# Fitting a minibinder to a zinc ribbon protein

A valine sits at the very tip of the target's C-terminal tail, and the starting binder cupped it in a cluster of side chains. The target was a C4-type zinc ribbon domain-containing protein from a Verrucomicrobiota bacterium, and the binder a helical minibinder of 92 residues. The structures and binding effects described here may be plausible, but all were predicted and none measured.

Target sequence: MKGILEKLLELQLLEFGGHGDQTSQSQAAALRAIIPPPVLVHYDRFRARGKKGVAVVRNQACGGCHMSVPIGLVSAVMRGEEIQLCENCGRYLCLPPPAEGQAAPAGVPPAARKANKAKALAHAV

Starting binder: SYLINFVRRNMGSSRFGRNLIRELKRLKRMLERGASKRAIRRRARRLLRAAKRRERIVKRMKARASGRMRRKYRGQVTALIYAKDVFLALID

Here is the predicted structure of the unmutated complex.
């Protein structure tokens, strides 16, 4: 895995953490600027329903829907070569953090206007 | 171009995958040229239906596969999910 999943988890912590302050909003915007748009589009479909799009795998179960995760999929998550999705609910699967979180300040976040939706989606494609 | 590259990496050897890449490139050009929302939505709806049908097929193949083949089909399912989400966003 190339750190995209870690950035997405960090974004989730900010967006679901109950912190509405400017620092948290700026950090979330910065992460959104560097996460690939198709990854964000899928995550945002969960967020639009008030759901977390990233789930931790524990005891061979998805932390979001609580259904079992096949052992081969757990192995794929552990290898980290590609992003993996829960086969039942579609959430991004990550491992429990073994260490401290990463805190990297991000650059200036681009604020996408409504008129730029088509341009952003063209880039995502 | 992240989606096109992801589809190429994960299903580019299949006829469906190659066709999907062509369709994604067409959608990208349409968006860049400012094609009407109606034209984009109509194409996105057709592609969404095709991706849903293909996802069902690939999930069945995955269920019968093991090892490297199962990992291959899992990658294809993920690519189709990303594609479906982009198509849904274009329809919206």
């Amino acid at each position: 895995m190339k750190g995209i999943l870690e950035k997405l988890l960090e974004l989730q912590l900010l967006e679901f953490g109950g912190h509405g302050d400017q620092t948290s909003q700026s950090q979330a915007a910065a992460l959104r600027a560097i996460i690939p748009p198709p990854v964000l589009v899928h995550y945002d479909r969960f967020r639009a329903r008030g759901k977390k799009g990233v789930a931790v795998v524990r005891n061979q179960a998805c932390g979001g829907c609580h259904m079992s995760v096949p052992i081969g999929l757990v192995s794929a998550v552990m290898r980290g070569e590609e992003i993996q999705l829960c086969e039942n609910c579609g959430r991004y699967l990550c491992l429990p953090p073994p260490a401290e979180g990463q805190a990297a300040p991000a650059g200036v976040p681009p604020a996408a206007r409504k008129a730029n939706k088509a341009k952003a989606l063209a880039h995502a494609v | 171009s992240y989606l096109i590259n992801f589809v190429r990496r994960n299903m580019g050897s299949s006829r469906f995958g190659r066709n999907l890449i062509r369709e994604l490139k067409r959608l990208k050009r349409m968006l860049e040229r400012g094609a009407s929302k109606r034209a984009i939505r109509r194409r996105a709806r057709r592609l969404l239906r095709a991706a849903k049908r293909r996802e069902r097929i690939v999930k069945r193949m995955k269920a019968r596969a093991s090892g490297r083949m199962r990992r291959k089909y899992r990658g294809q399912v993920t690519a189709l999910i990303y594609a479906k989400d982009v198509f849904l966003a274009l329809i919206d």

In each trial, a script made a pair of swaps in the best binder so far, called the reference.

## The acidic patch and the tail helix

Modeling suggested that, with F6L/R74E, the binder lost much of its affinity. In binder helix 1, F6 had only grazed target E82. In helix 4, R74 had rested against target L73 and formed a salt bridge with E87. The variant found no reliable pose. Repulsion between the new glutamate and target E87 was one possible cause, though neither swap was tested separately.

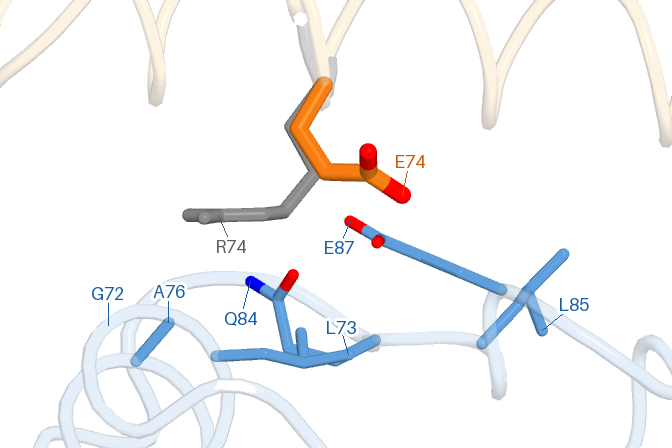
R74E overlaid on the earlier pose near target L73 and E87, with the old side chain gray, the new one orange and target residues blue. The close-ups each come from a single predicted structure, whose polar contacts are dashed; only those that persist from model to model count as bonds in the text.

The L31D/K62T variant may well have bound as tightly as the reference, according to the prediction. L31, in binder helix 2, had lain against target A118, L121 and A122, whereas aspartate made no lasting contact. In helix 3, threonine gave up K62's salt bridge to target E87. Binder R70 picked up that glutamate, perhaps compensating. The starting design remained the reference.

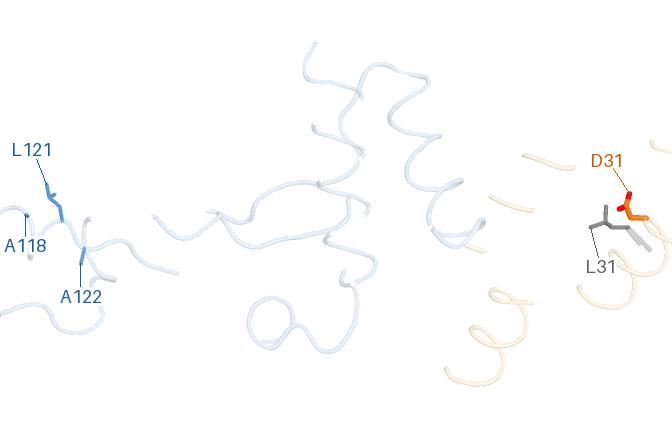
L31D beside target A118, L121 and A122.

## The proline stretch

For Y2K/T78Y, predicted affinity fell far below that of the reference. Y2, at the start of binder helix 1, had covered target P36, P38 and V39, while T78 in helix 4 met target L85. No dependable complex emerged. Aromatic rings stack well on prolines, so lysine may have been a poor substitute, but the bulky new tyrosine could also have interfered.

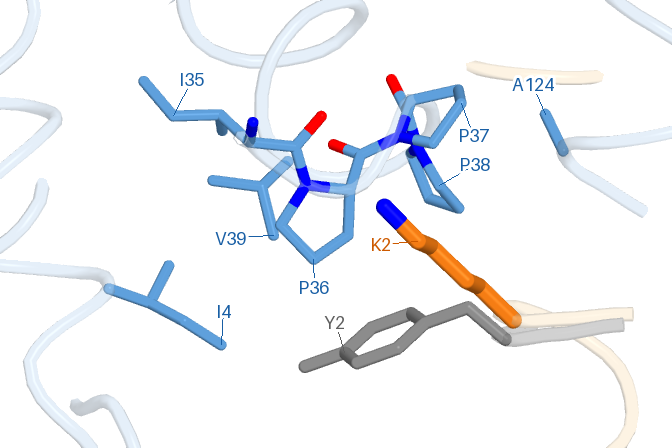
Y2K overlaid on the earlier pose near target P36, P37, P38 and V39.

The next trial modeled Y2M/R74H, which appeared to impair binding severely and left the binder's placement uncertain. Methionine offered the target's prolines a nonpolar chain but no flat ring. Histidine, shorter than arginine and mostly uncharged, was unlikely to preserve the salt bridge to target E87. Either loss could have mattered.

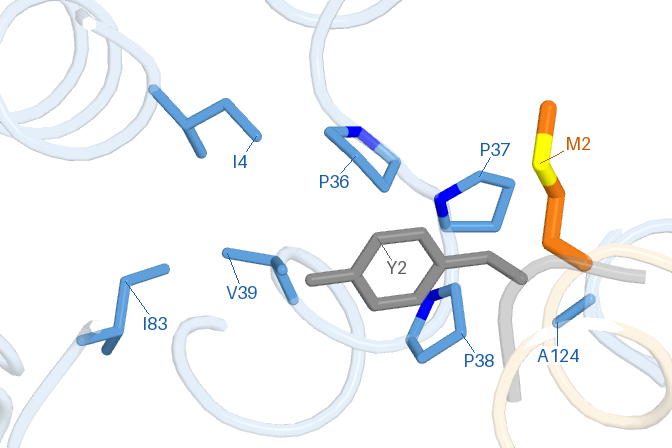
Y2M near target P36, P37, P38 and V39.

## Between the target's tail and its H42 helix

Relative to the reference, L31E/A89R made the predicted interaction much weaker. Binder L31 and A89, the latter in helix 4, had both touched target L121, and the variant had no convincing pose. Since an acid had already been tolerated at position 31, suspicion fell on the long, charged arginine taking alanine's small space.

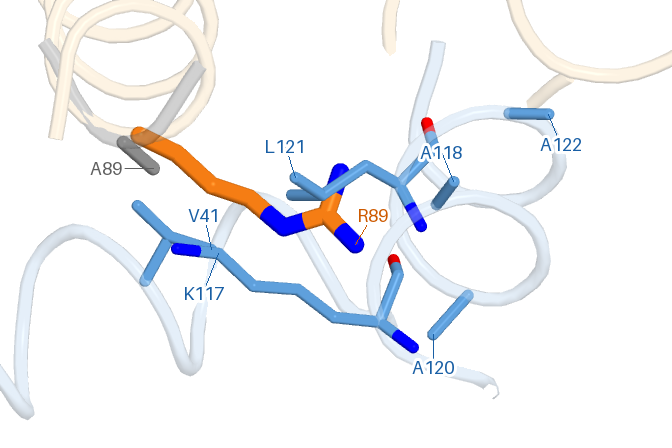
A89R overlaid on the earlier pose near target V41, K117 and L121.

Modeling indicated that L3V/V86M cost the binder affinity. L3, in binder helix 1, had contacted target P38 and V125 and made a backbone hydrogen bond with A124. V86, in helix 4, had brushed target V41 and V125. With no trustworthy pose, the shorter reach of valine could not be separated from possible crowding by methionine.

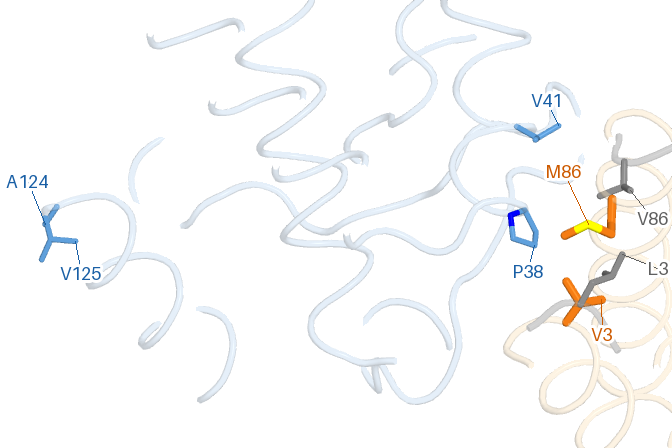
L3V and V86M among target P38, V41, A124 and V125.

The E32R/D85E variant was expected to bind far less tightly than the reference. E32, in binder helix 2, had hardly reached target A122. D85, in helix 4, had been closely engaged, with a hydrogen bond to target H42 and a salt bridge to R45. The variant could not be placed reliably. Glutamate kept the charge, so any harm from that swap probably came from its extra length.

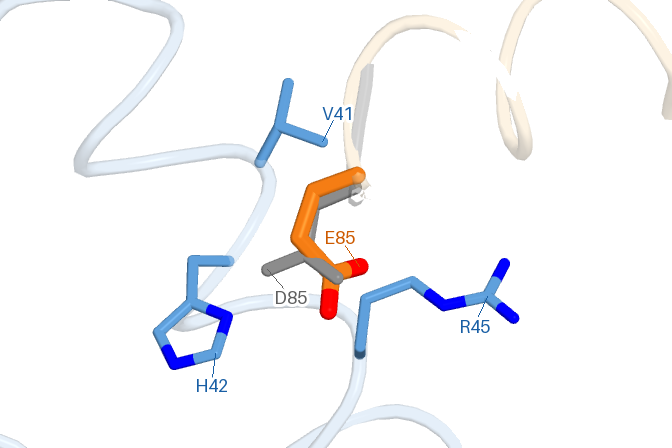
D85E beside target V41, H42 and R45.

## Along binder helices 3 and 4

For R54E/V77I, computed affinity rose far above that of the reference. Neither binder position, 54 in helix 3 or 77 in helix 4, held a steady contact before or after. Elsewhere, binder Y82 gained contact with target P38, while binder S1 lost its hydrogen bond to H123 and binder L31 left L121. These small changes did not explain the gain, which might have reflected a steadier binder fold. The variant became the reference.

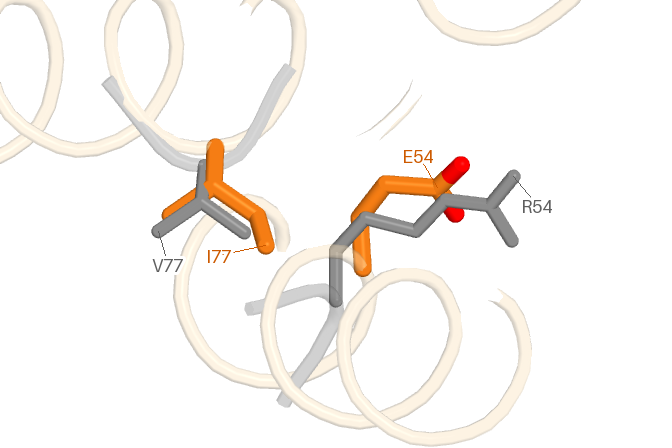
R54E and V77I, with no target residue close enough to be drawn.

Modeled on that new reference, Y82K/V86A appeared to damage binding badly. Y82, in binder helix 4, had nestled among target P38, V39, H42 and Y92, while binder V86 made only glancing contacts. No clear pose survived. Lysine was probably a poor match for that ring-lined surface, although the alanine may have contributed.

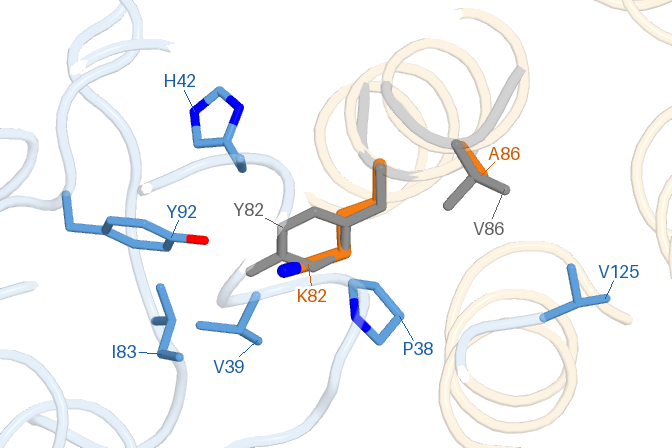
Y82K and V86A overlaid on the earlier pose near target P38, V39, H42, Y92 and V125.

Compared with the reference, K62D/L90W made the computed interaction far weaker, with no settled pose. Binder K62 had paired with target E87, which aspartate would tend to repel. L90, near the end of binder helix 4, had leaned on target L121, where tryptophan may have been too large.

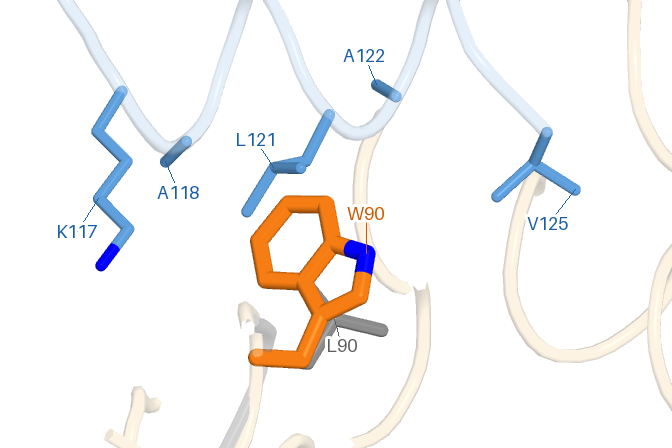
L90W overlaid on the earlier pose near target A118, L121 and V125.

Modeling suggested a large loss of affinity upon S1D/Y82R. S1, at the binder's N terminus, had only skimmed target H123 and V125. Binder Y82 again gave up its ring for a positive charge, and again no credible complex formed. The repetition hinted that the surface around target V39 and Y92 preferred an aromatic partner.

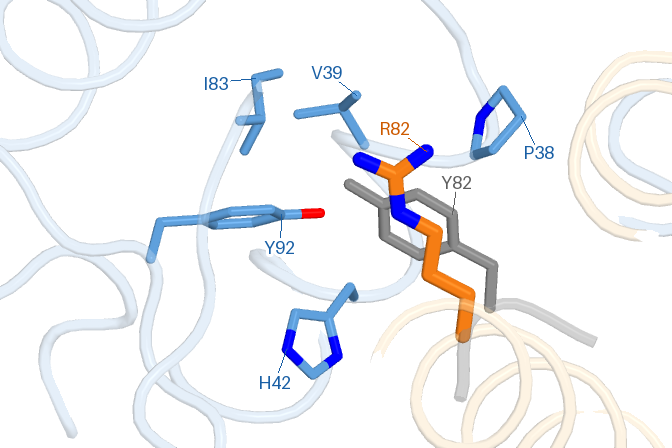
Y82R near target P38, V39, H42 and Y92.

## Around target L121 and V125

The K62I/L90A variant was predicted to bind about as tightly as the reference and was not carried forward. Isoleucine lost the salt bridge to target E87, as did binder R74, and alanine scarcely reached target L121. Meanwhile, binder L31 settled against A118 and L121, and binder K28 hydrogen-bonded to the backbone of target A122. Neither replaced side chain seemed essential, so the earlier trouble with K62D/L90W probably lay in what those swaps introduced.

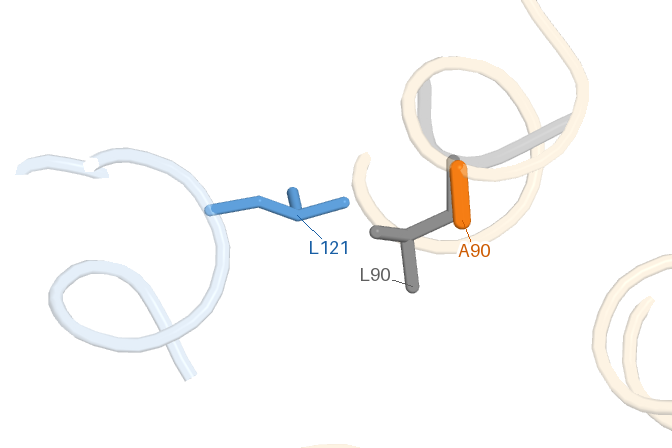
L90A beside target L121.

For L3I/L31F, predicted affinity dropped steeply relative to the reference. Binder residue 3 moved from target V125 to P38, and phenylalanine did not maintain L31's contact with target A122. A new hydrogen bond from binder N10 to target E82 evidently did not compensate. Both beta-branched replacements for L3 had now accompanied losses, suggesting that leucine's shape mattered, though neither was tried alone.

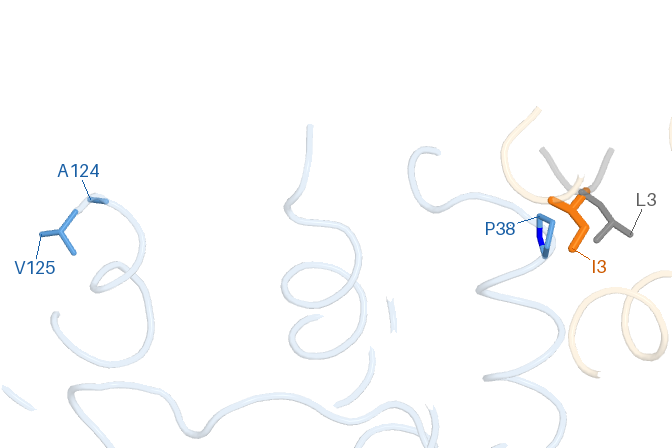
L3I near target P38, A124 and V125.

## The H42 surface and the chain ends

The next trial modeled I4V/D85L, which appeared to enhance binding greatly. The binder shifted its pose. Where its D85 had made polar contacts with target H42 and R45, the new leucine sat among target P38, V39, H42, Y92 and the target's own L85. Burial in that largely nonpolar pocket plausibly outweighed the lost salt bridge.

In binder helix 1, I4 had touched target V125, and V4 now made a backbone hydrogen bond to it. Backbone bonds also formed from binder S1 to target H123 and from binder L3 to V125, while binder K62 and R74 let go of target E87. Neither swap could take sole credit, and both entered the new reference.

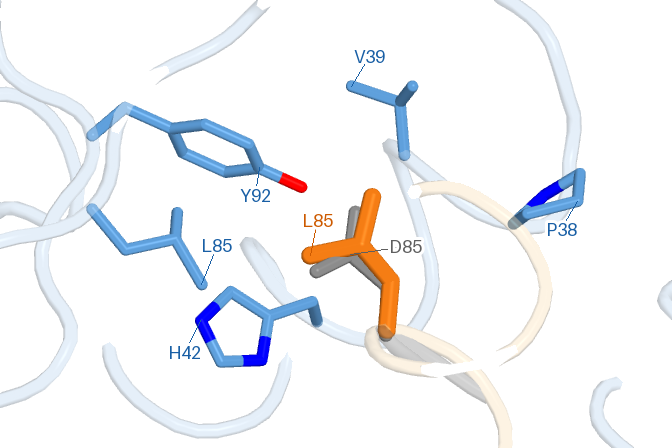
D85L among target P38, V39, H42, L85 and Y92, with the old binder overlaid on the new pose.

Against this reference, S1Y/L31M made the predicted interaction neither clearly stronger nor weaker. Binder residue 1 kept its hydrogen bond to target H123, as might be expected of a bond between backbones. Methionine met target V125 in place of leucine's L121 and A122, trading one nonpolar contact for another. The swaps were not kept.

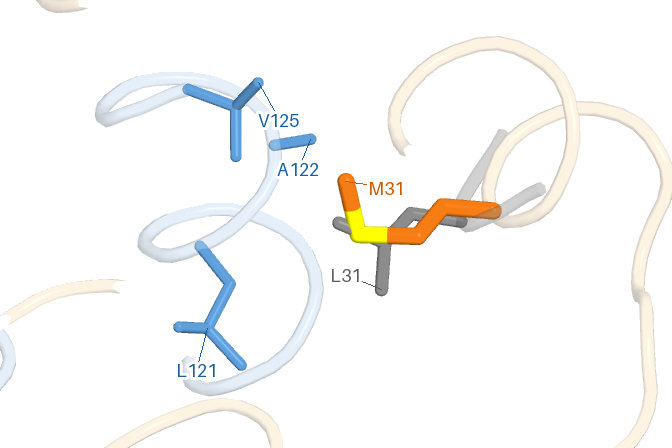
L31M near target L121, A122 and V125.

## The target's E81 and E82 loop

Modeling suggested that the binder roughly retained its affinity with K62H/L90V. In the shifted pose, binder K62 had formed salt bridges with target E81 and E82, and histidine held neither. Valine at binder position 90 still touched target L121. The charge pairs seemed to add little, as is common where water competes for them, and the reference stood.

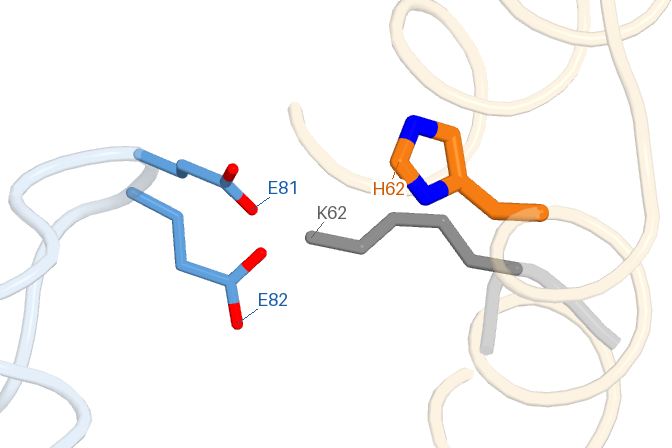
K62H near target E81 and E82.

By prediction, the L24A/R74K variant may well have matched the reference, which stayed in place. Alanine, in binder helix 2, lost most of L24's contact with target V125, but binder K28 and V86 closed in on that valine. Lysine hydrogen-bonded to the backbone of target E81, a residue that arginine had merely brushed. Small gains and losses may have canceled.

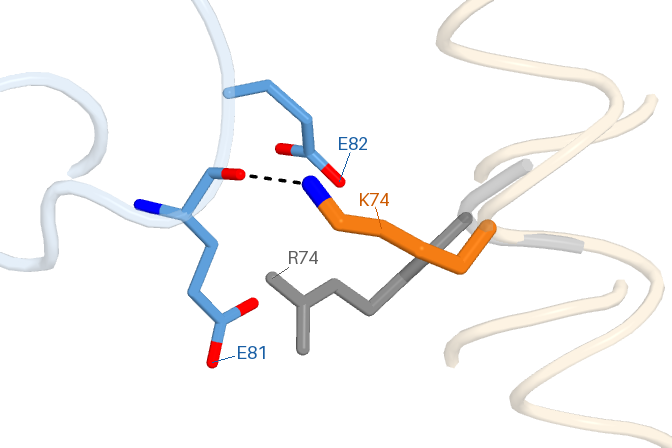
R74K beside target E81 and E82.

## The binder's N terminus

For Y2L/L24M, computed affinity decreased relative to the reference. Binder Y2 had spanned target P36, P37 and P38, whereas leucine reached only P37. Methionine lost L24's contact with target V125, and the backbone hydrogen bonds from binder residues 1 to 3 to the target's tail disappeared. Because shortening L24 had been tolerated, the missing tyrosine was the likelier cause. Its ring may have held the N terminus in register.

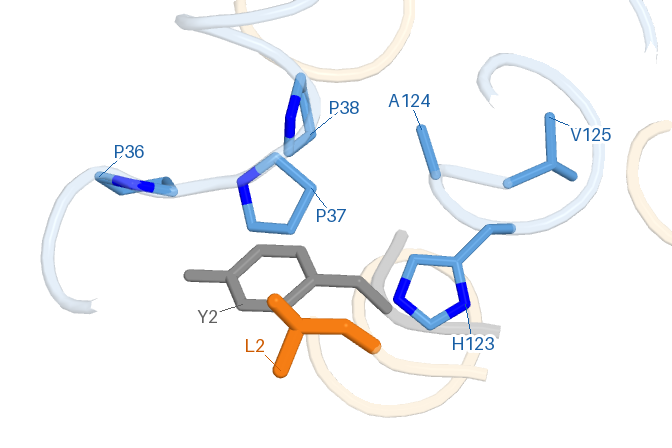
Y2L near target P36, P37, P38, H123, A124 and V125.

## The whole interface

The best design carried I4V/R54E/V77I/D85L. It was predicted to bind far better than the starting binder, with a confidently modeled interface.

Final binder: SYLVNFVRRNMGSSRFGRNLIRELKRLKRMLERGASKRAIRRRARRLLRAAKREERIVKRMKARASGRMRRKYRGQITALIYAKLVFLALID

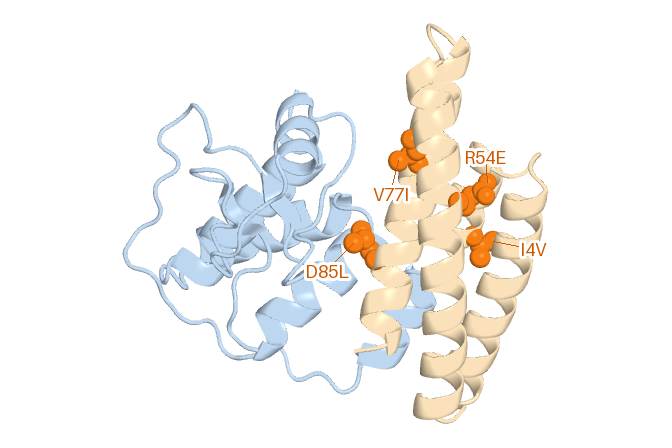
The final complex, with the target pale blue, the binder pale orange and side chains that differ from the start as orange spheres.

The predictions favored a binder with two anchors. One was the N terminus, where residues 1 to 4 hydrogen-bonded through their backbone to target H123, A124 and V125, supported by a tyrosine at position 2 against the prolines and a leucine at position 3. The other was helix 4, with aromatic Y82 against target P36, P38 and V39, and a leucine at position 85 in the pocket by target H42 and Y92. That leucine arrived with V4, and E54 arrived with I77, so the evidence supported each only as a pair.

The edges were more forgiving. Binder positions 1, 24, 31, 62 and 90 each tolerated some substitutions, and lysine could stand in for R74. The predictions argued against removing the ring at binder position 2 or 82, beta-branching at 3, acids at 62 or 74 when facing target glutamates, and bulky side chains at 89 or 90 beside target L121. Each of those warnings was inferred from paired swaps.